# Mutating a minibinder against an Akkermansia Panacea domain protein

The target is the antitoxin SocA-like Panacea domain-containing protein from Akkermansia.

Target sequence: MANHTTTQKLCNWFIQQSTTKGRLLTPVKLNHLVILADWWHLHRNGGFLINERAEAWTSGPVLPSIYHEYKDQPPYSAIEHPSRRQPPLEEETDIIPFLEHIWNVYGKYTAQQLGRINTAPDSPWHQVQGRHGEAEHQQITREHVEAYFQSLTD

Starting binder: VSDNFRELSLEEQLRELARDVFPGEDPDRADSDEEVRALAEAEERGDDPYLRAAAALWDPERARR

Structure prediction before any mutation:
Amino acid sequence: MANHTTTQKLCNWFIQQSTTKGRLLTPVKLNHLVILADWWHLHRNGGFLINERAEAWTSGPVLPSIYHEYKDQPPYSAIEHPSRRQPPLEEETDIIPFLEHIWNVYGKYTAQQLGRINTAPDSPWHQVQGRHGEAEHQQITREHVEAYFQSLTD
Amino acid sequence: VSDNFRELSLEEQLRELARDVFPGEDPDRADSDEEVRALAEAEERGDDPYLRAAAALWDPERARR
Repeated sequence: MANHTTTQKLCNWFIQQSTTKGRLLTPVKLNHLVILADWWHLHRNGGFLINERAEAWTSGPVLPSIYHEYKDQPPYSAIEHPSRRQPPLEEETDIIPFLEHIWNVYGKYTAQQLGRINTAPDSPWHQVQGRHGEAEHQQITREHVEAYFQSLTD
Repeated sequence: VSDNFRELSLEEQLRELARDVFPGEDPDRADSDEEVRALAEAEERGDDPYLRAAAALWDPERARR
């Protein structure tokens, strides 16, 4: 039973939820949802979902592969179709129920609201920006994510 | 977050973090096509600093127009 996947399979899963449940999904919202799923999975289950690391860009954390997939469309335009170039997310028993919890709570938020969560004080993104100033393309590491969740309980 | 945060279910923890970021907002509100259009229109007007920051995530020079 695998609890690890790819960025594109997660994207396609969230896009399918968007079309099935009738909620709008934009590239910026998708970016934040995948990042949140990856960070919360580390916290709750001890490991990241994907090998790709979010980077600290000027205005928030970004998964570069999502940026490159959608950079030629407006950031608040609706995504209506999953990518046909990637297989769907496999029916993994541990990953799907976890992702459903993420969608049930965060899928209703706007891209702006999710961005506010991901750029909040002590967030993994803010740790990189606050310590190093503006450092383009710096990776947000496991240690940053772990420190964030530890701070929520302090 | 609350003192019992570690004991909460995953969904309760997700909601509590959102409440800490958006105190007084209803986390169960749904997106709508009208909200997406309003964000795009505000971006073109340049009136909303949150919209400019969100647009700048992909294209910081666009946010300066």

All structures and binding outcomes described here are computed predictions, not measurements.

## E11R, L14A, A53V

Problem: The starting binder is the first working design. How does it fare with E11R and L14A in helix 1 and A53V in helix 3?

Solution: Predicted affinity is lower. Binder Glu11 originally hydrogen-bonds to target His101 and Asn104, while binder Leu14 nestles among target Trp40, Ile102, Val105 and Tyr106. Alanine may underfill that hydrophobic pocket, but the mutant cannot be placed reliably, so the cause is uncertain.

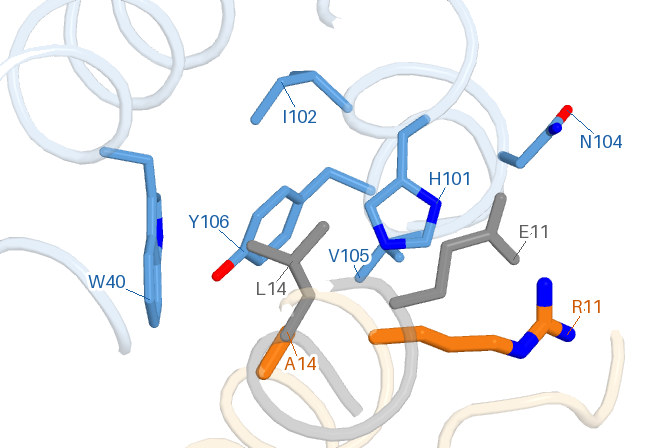
L14A and E11R near target Trp40, His101 and Tyr106, with old side chains gray, new ones orange and target residues blue. The close-ups each come from a single predicted structure, whose polar contacts are dashed; the discussion ignores those that don't recur across predictions.

## L8I, L14K

Problem: What follows from L8I in the opening loop and L14K in helix 1?

Solution: The mutant underperforms in silico, with no dependable binding mode. Binder Leu8 bonds to target Arg44 through its backbone, which isoleucine could also do. Burying a lysine's charge in the pocket around binder position 14 seems the likelier difficulty.

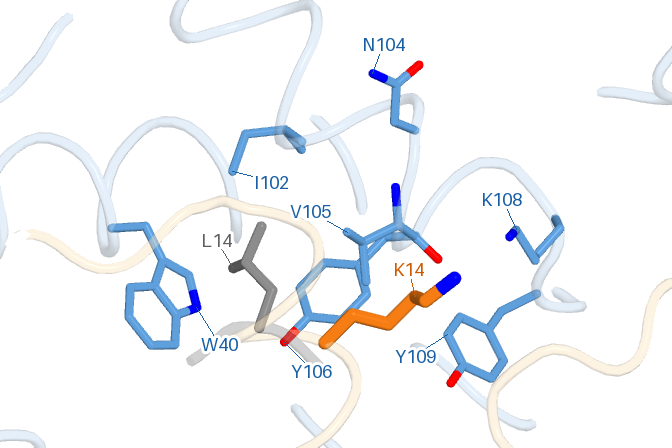
L14K laid onto the earlier design's pose, near target Trp40, Ile102, Val105 and Tyr106.

## V1M, R29E, R52A

Problem: How do the loop mutations V1M and R29E fare with R52A in helix 3?

Solution: Predicted affinity is higher, and this becomes the working design. Binder Met1 rests on target Leu152 as valine did, while binder Glu29 and Ala52 make no lasting contact. Elsewhere, binder Asp33 gains a hydrogen bond to the target Leu24 backbone, and binder Leu51 meets target Tyr76. The benefit may therefore be indirect.

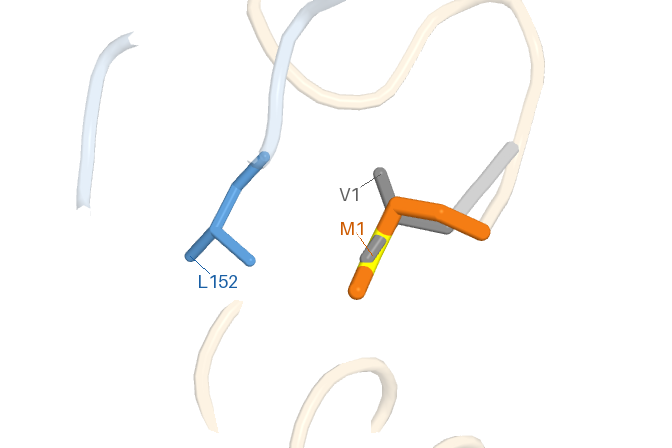
V1M beside target Leu152.

## P27L, D33S

Problem: What happens with P27L in the loop after helix 1 and D33S in helix 2?

Solution: Predicted affinity is about the same, and the working design stays. Binder Leu27 lies against target Tyr109 as proline did. Binder Ser33 gives up the hydrogen bond and packing with target Leu24, suggesting that these are dispensable or offset elsewhere.

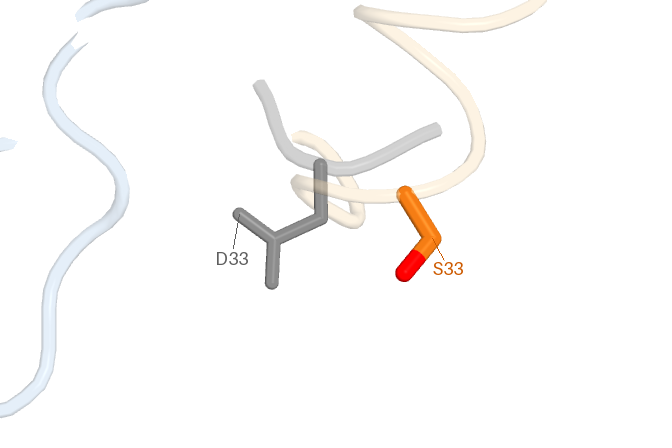
D33S, with the old binder laid onto the new pose and no target residue near enough to draw.

## D33Q, V36Y

Problem: How does helix 2 respond to D33Q and V36Y?

Solution: The mutant roughly ties in silico and is not kept. Both binder positions let go of target Leu24. Binder Tyr36 reaches target Tyr76 instead, while binder Leu51 loses that same ring, so one contact may simply replace another.

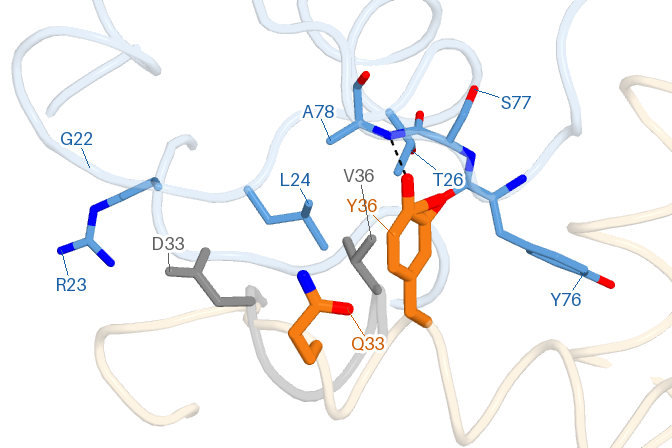
V36Y and D33Q near target Leu24, Thr26 and Tyr76.

## L14Y, D33F

Problem: L14Y and D33F put aromatic rings in helices 1 and 2. What is the effect?

Solution: Predicted affinity is far lower, and no trustworthy complex emerges. Earlier mutants tolerate replacing binder Asp33, so suspicion falls on binder Tyr14, which may be too bulky and polar for leucine's pocket beside target Trp40. The phenylalanine could also contribute.

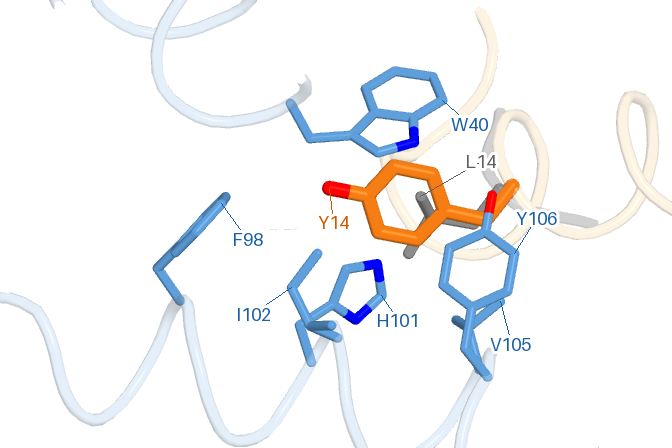
L14Y among target Trp40, Phe98, Ile102 and Tyr106.

## S32G, L39Y

Problem: What do S32G and L39Y, both in helix 2, do to the design?

Solution: The mutant outperforms in silico, and both mutations carry forward. Where binder Ser32 leaned on target Thr110, glycine forms a backbone-to-backbone hydrogen bond with target Lys108, perhaps because it can approach more closely. Binder Tyr39 keeps leucine's contact with target Tyr76 and extends its broader surface to target Pro74. Either change could account for the gain.

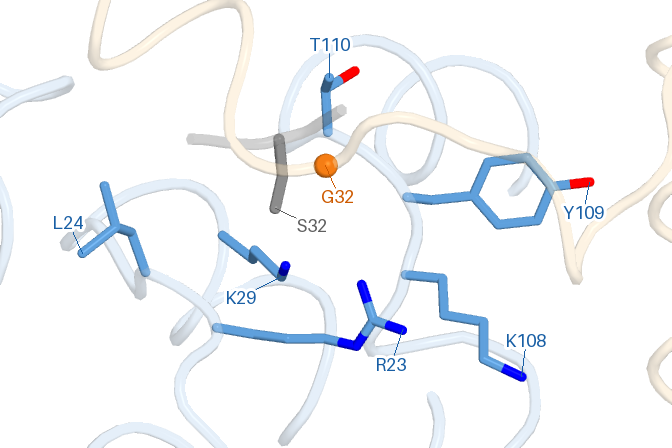
S32G near target Lys108, Tyr109 and Thr110.

## A52R, A54M, A55V

Problem: A52R, A54M and A55V enlarge side chains in helix 3. How does the mutant compare?

Solution: Its predicted affinity is higher, making it the working design. Binder Met54 retains alanine's packing on target Tyr76 and adds a hydrogen bond through its own backbone. Binder Val55 settles on target Pro75, which alanine only grazed, while binder Arg52 finds no steady partner. Binder Glu35 and Asp59 also gain hydrogen bonds to target Gln112 and Tyr67, respectively. Fuller hydrophobic packing may seat the whole region better.

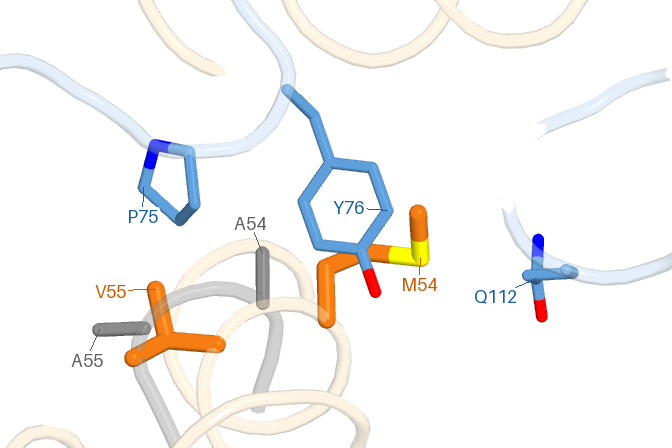
A54M and A55V beside target Pro75, Tyr76 and Gln112.

## A30D, D31H

Problem: What comes of A30D and D31H in the loop before helix 2?

Solution: The mutant underperforms in silico. Binder Ala30 lay against target Lys108 and Tyr109; aspartate drops the tyrosine contact and forms a salt bridge with target Arg23. Binder His31, replacing a scarcely engaged aspartate, gains a backbone bond to target Lys108 and touches target Gln113. These contacts, mostly gains, do not explain the decline.

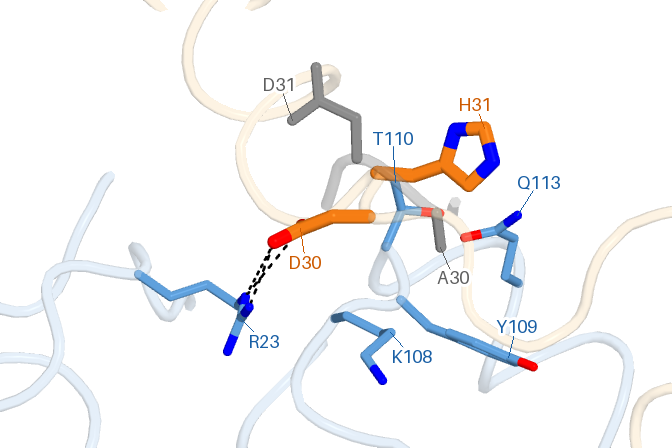
A30D and D31H near target Arg23, Lys108 and Gln113.

## E11D, V21S, V36L

Problem: How do E11D and V21S in helix 1 combine with V36L in helix 2?

Solution: Predicted affinity is much lower. The shorter binder Asp11 still bonds to target His101 but no longer to Asn104. Binder Ser21 keeps target Ile117 but loses Arg116, and binder Leu36 adds target Ala78. Reduced reach and hydrophobic surface along helix 1 plausibly outweigh that addition.

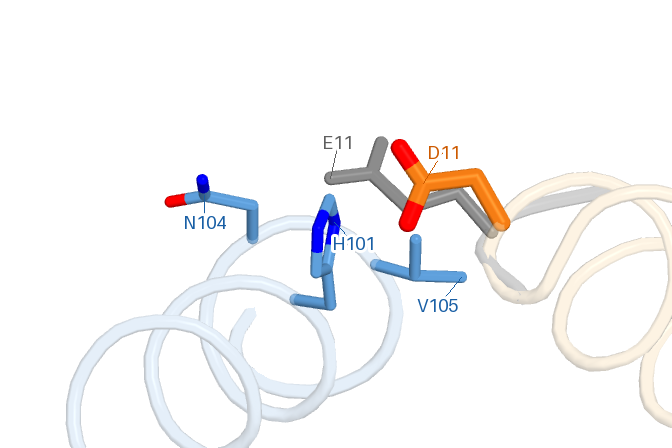
E11D beside target His101, Asn104 and Val105.

## A30D, E43L

Problem: What if the loop mutation A30D accompanies E43L in helix 2?

Solution: The mutant underperforms by a wide margin in silico. Neither new side chain holds a steady contact, and binder Gly32 and Asp33 lose their hydrogen bonds to the backbones of target Lys108 and Leu24. Binder Glu43 only skimmed target Pro74 and Ser77, so any effect of replacing it is probably indirect.

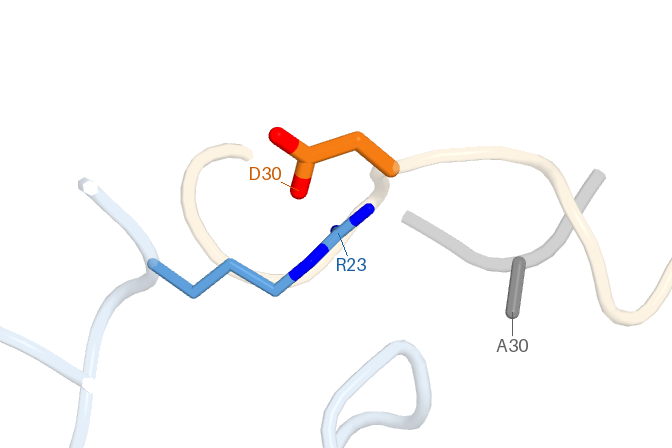
A30D near target Arg23, with the old binder laid onto the new pose.

## E11L, E35Q, V36I

Problem: Where do E11L in helix 1 and E35Q and V36I in helix 2 leave the design?

Solution: Predicted affinity is far lower, and the mutant's placement is unreliable. Leucine cannot reproduce the side-chain hydrogen bonds of binder Glu11. Binder Glu35 bonds to the backbone of target Ala111 and Gln112, where a neutral amide may serve less well than a carboxylate. The individual effects cannot be separated.

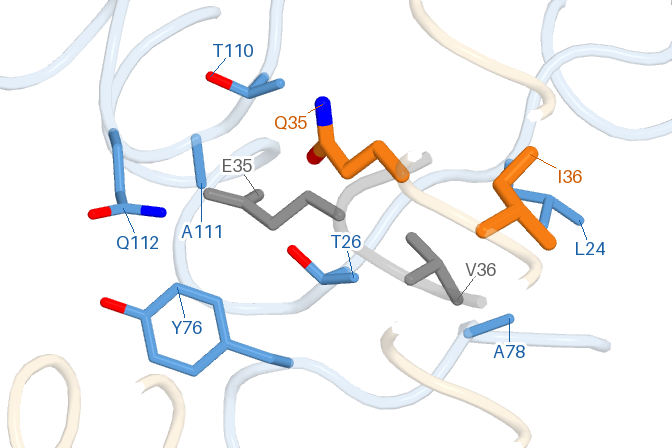
E35Q and V36I laid onto the earlier design's pose, near target Leu24, Ala111 and Gln112.

## D31H, E43L

Problem: What results from pairing D31H in the loop with E43L in helix 2?

Solution: In silico, the pair underperforms heavily and yields no convincing complex. Binder Asp31 and Glu43 hardly meet the target, so their contacts offer no explanation. Removing their negative charges might alter the binder's shape or its longer-range attraction to the target.

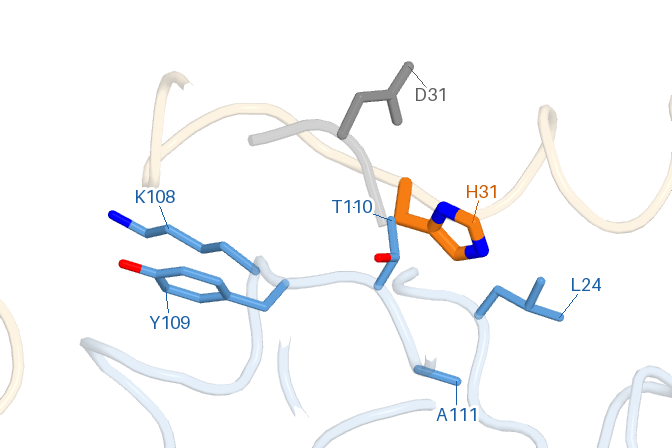
D31H near target Lys108, Tyr109 and Thr110.

## D31H, M54Y, P60Y

Problem: How does D31H fare alongside M54Y in helix 3 and P60Y in helix 4?

Solution: The result is a much lower predicted affinity. Binder Tyr54 gains a hydrogen bond to target Thr26 but loses the one to Tyr76. Binder Tyr60 abandons proline's contact with target Thr58, and binder His31 remains marginal. Binder Glu35 also loses its packing on target Tyr76 and a bond to Gln112, so the ring at position 54 may crowd its neighbours.

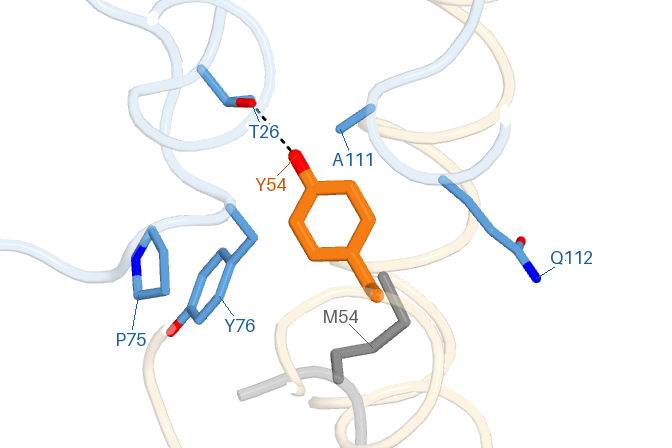
M54Y near target Thr26, Tyr76 and Gln112.

## R15D, W58Y, R62W

Problem: What is the effect of R15D, W58Y and R62W, in helices 1, 3 and 4?

Solution: Predicted affinity is lower. Binder Trp58 spanned target Val28, Asn31, Val62, Tyr67 and Pro75; tyrosine shifts toward target Ala111 and Gln112. Binder Trp62 covers part of the vacated surface but lacks arginine's bonds to the backbone of target Lys71 and Gln73. Binder Asp15 nearly loses target Val105. The rearranged rings apparently fail to make up for these losses.

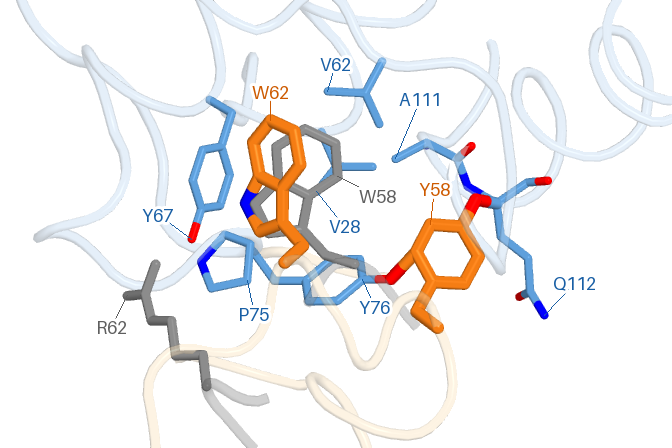
W58Y and R62W near target Val28, Tyr67 and Pro75, with the old binder laid onto the new pose.

## A30S, G32P, L57F

Problem: How does a mutant with A30S in the loop, G32P in helix 2 and L57F in helix 3 compare?

Solution: It underperforms greatly in silico. Binder Pro32 touches target Lys108 without glycine's hydrogen bond, possibly because proline is rigid and has no backbone amide hydrogen. Binder Ser30 loses alanine's packing, and binder Phe57 trades target Gln112 for Val28, Ser59 and Gly60. Each could contribute.

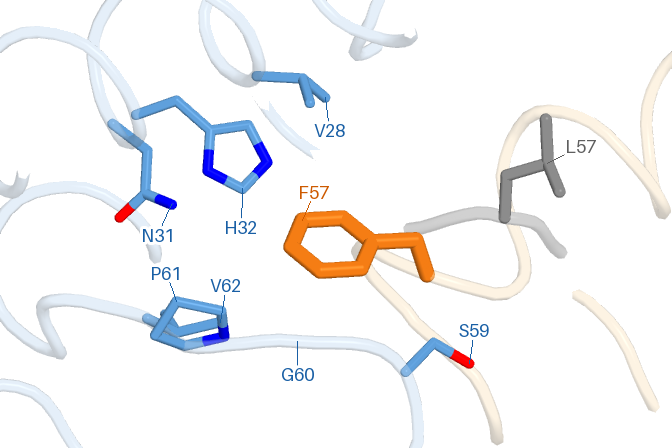
L57F near target Val28, Ser59 and Gly60.

## A30D, P49E

Problem: What happens when A30D comes with P49E in helix 3?

Solution: Predicted affinity is essentially unchanged, and the working design stays. Binder Asp30 exchanges packing on target Lys108 and Tyr109 for a salt bridge with target Arg23, while binder position 49 has no lasting contact either way. Since A30D can be tolerated, its earlier partners D31H and E43L look more suspect, though neither is tested alone.

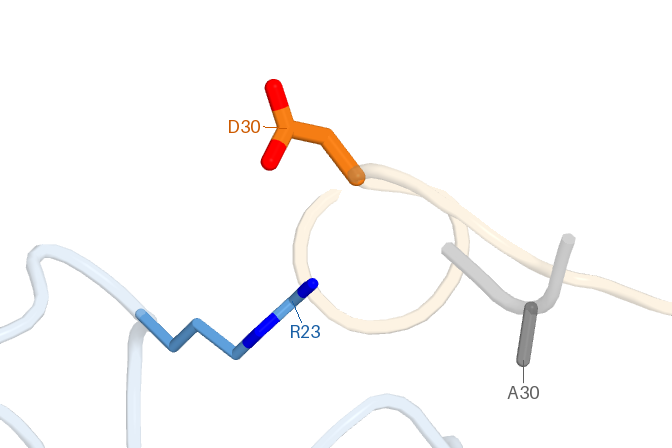
A30D and target Arg23, with the old binder laid onto the new pose.

## L14A, G32P, M54A

Problem: What do L14A, G32P and M54A, in helices 1, 2 and 3, do together?

Solution: They leave predicted affinity far lower. Binder Ala14 no longer reaches target Ile102, and nearby binder Leu10 loses target Trp40 and His101. The backbone hydrogen bonds from binder positions 14, 32 and 54 to target Tyr106, Lys108 and Tyr76 all disappear, suggesting loosening across the interface.

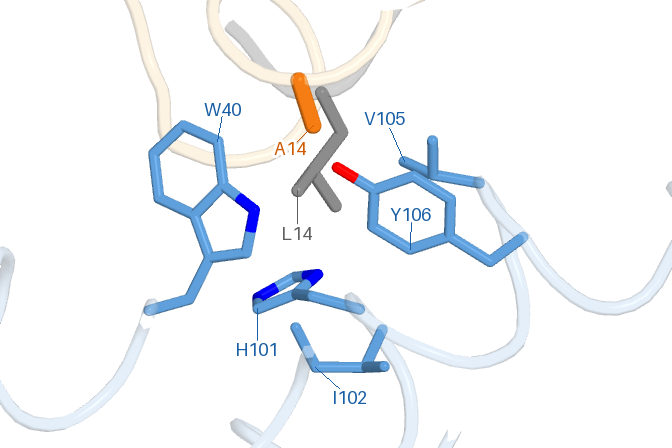
L14A among target Trp40, Ile102, Val105 and Tyr106.

## D31Q, G32S, V55A

Problem: How does the loop mutation D31Q fare with G32S and V55A, which restore starting residues in helices 2 and 3?

Solution: The mutant underperforms sharply in silico. Binder Ser32 loses the backbone bond to target Lys108, binder Ala55 only brushes target Pro75, and binder Gln31 stays peripheral. This fits the earlier gains with glycine and valine, without isolating either.

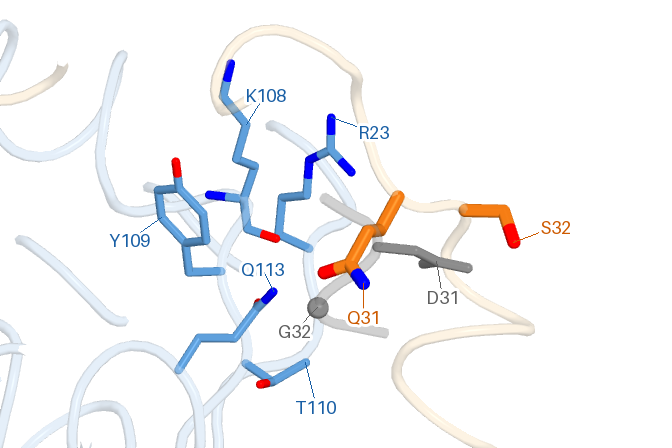
D31Q and G32S near target Arg23, Lys108 and Thr110.

## What the predictions favor

The best design carries V1M, R29E, S32G, L39Y, A54M and A55V, with R52A having been reversed by A52R. Its predicted affinity is far higher than the starting binder's, and its interface is modelled with confidence.

Final binder: MSDNFRELSLEEQLRELARDVFPGEDPDEADGDEEVRAYAEAEERGDDPYLRAMVALWDPERARR

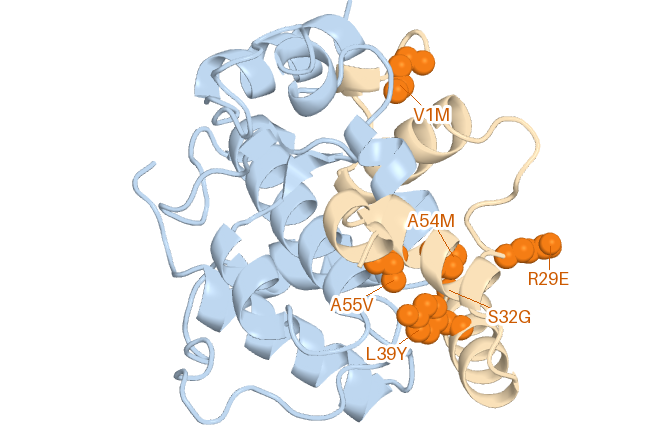
The final complex, with the target pale blue, the binder pale orange and side chains that differ from the start as orange spheres.

Along helix 1, the predictions favor a hydrophobic face of binder Leu10, Leu14, Leu17 and Val21 against the target surface around Trp40, Ile102 and Ile117. Leucine appears to suit position 14, since every mutant with alanine, lysine or tyrosine there underperforms in silico. Beside it, binder Glu11 has the length to bond to both target His101 and Asn104.

In helix 2, they favor binder Gly32 for its backbone bond to target Lys108, binder Glu35 for hydrogen bonds to target Ala111 and Gln112, and the aromatic binder Tyr39 over target Pro74 and Tyr76. Further along, the nonpolar binder Met54 and Val55 cover target Tyr76 and Pro75, the large ring of binder Trp58 spans target Val28 and Tyr67, and binder Arg62 donates hydrogen bonds to the target backbone.

Because the mutations all come in groups, these preferences are inferences. They argue against proline at binder position 32, against shrinking the side chains that fill hydrophobic patches, and against assuming that peripheral acids such as binder Asp31 and Glu43 can be replaced freely.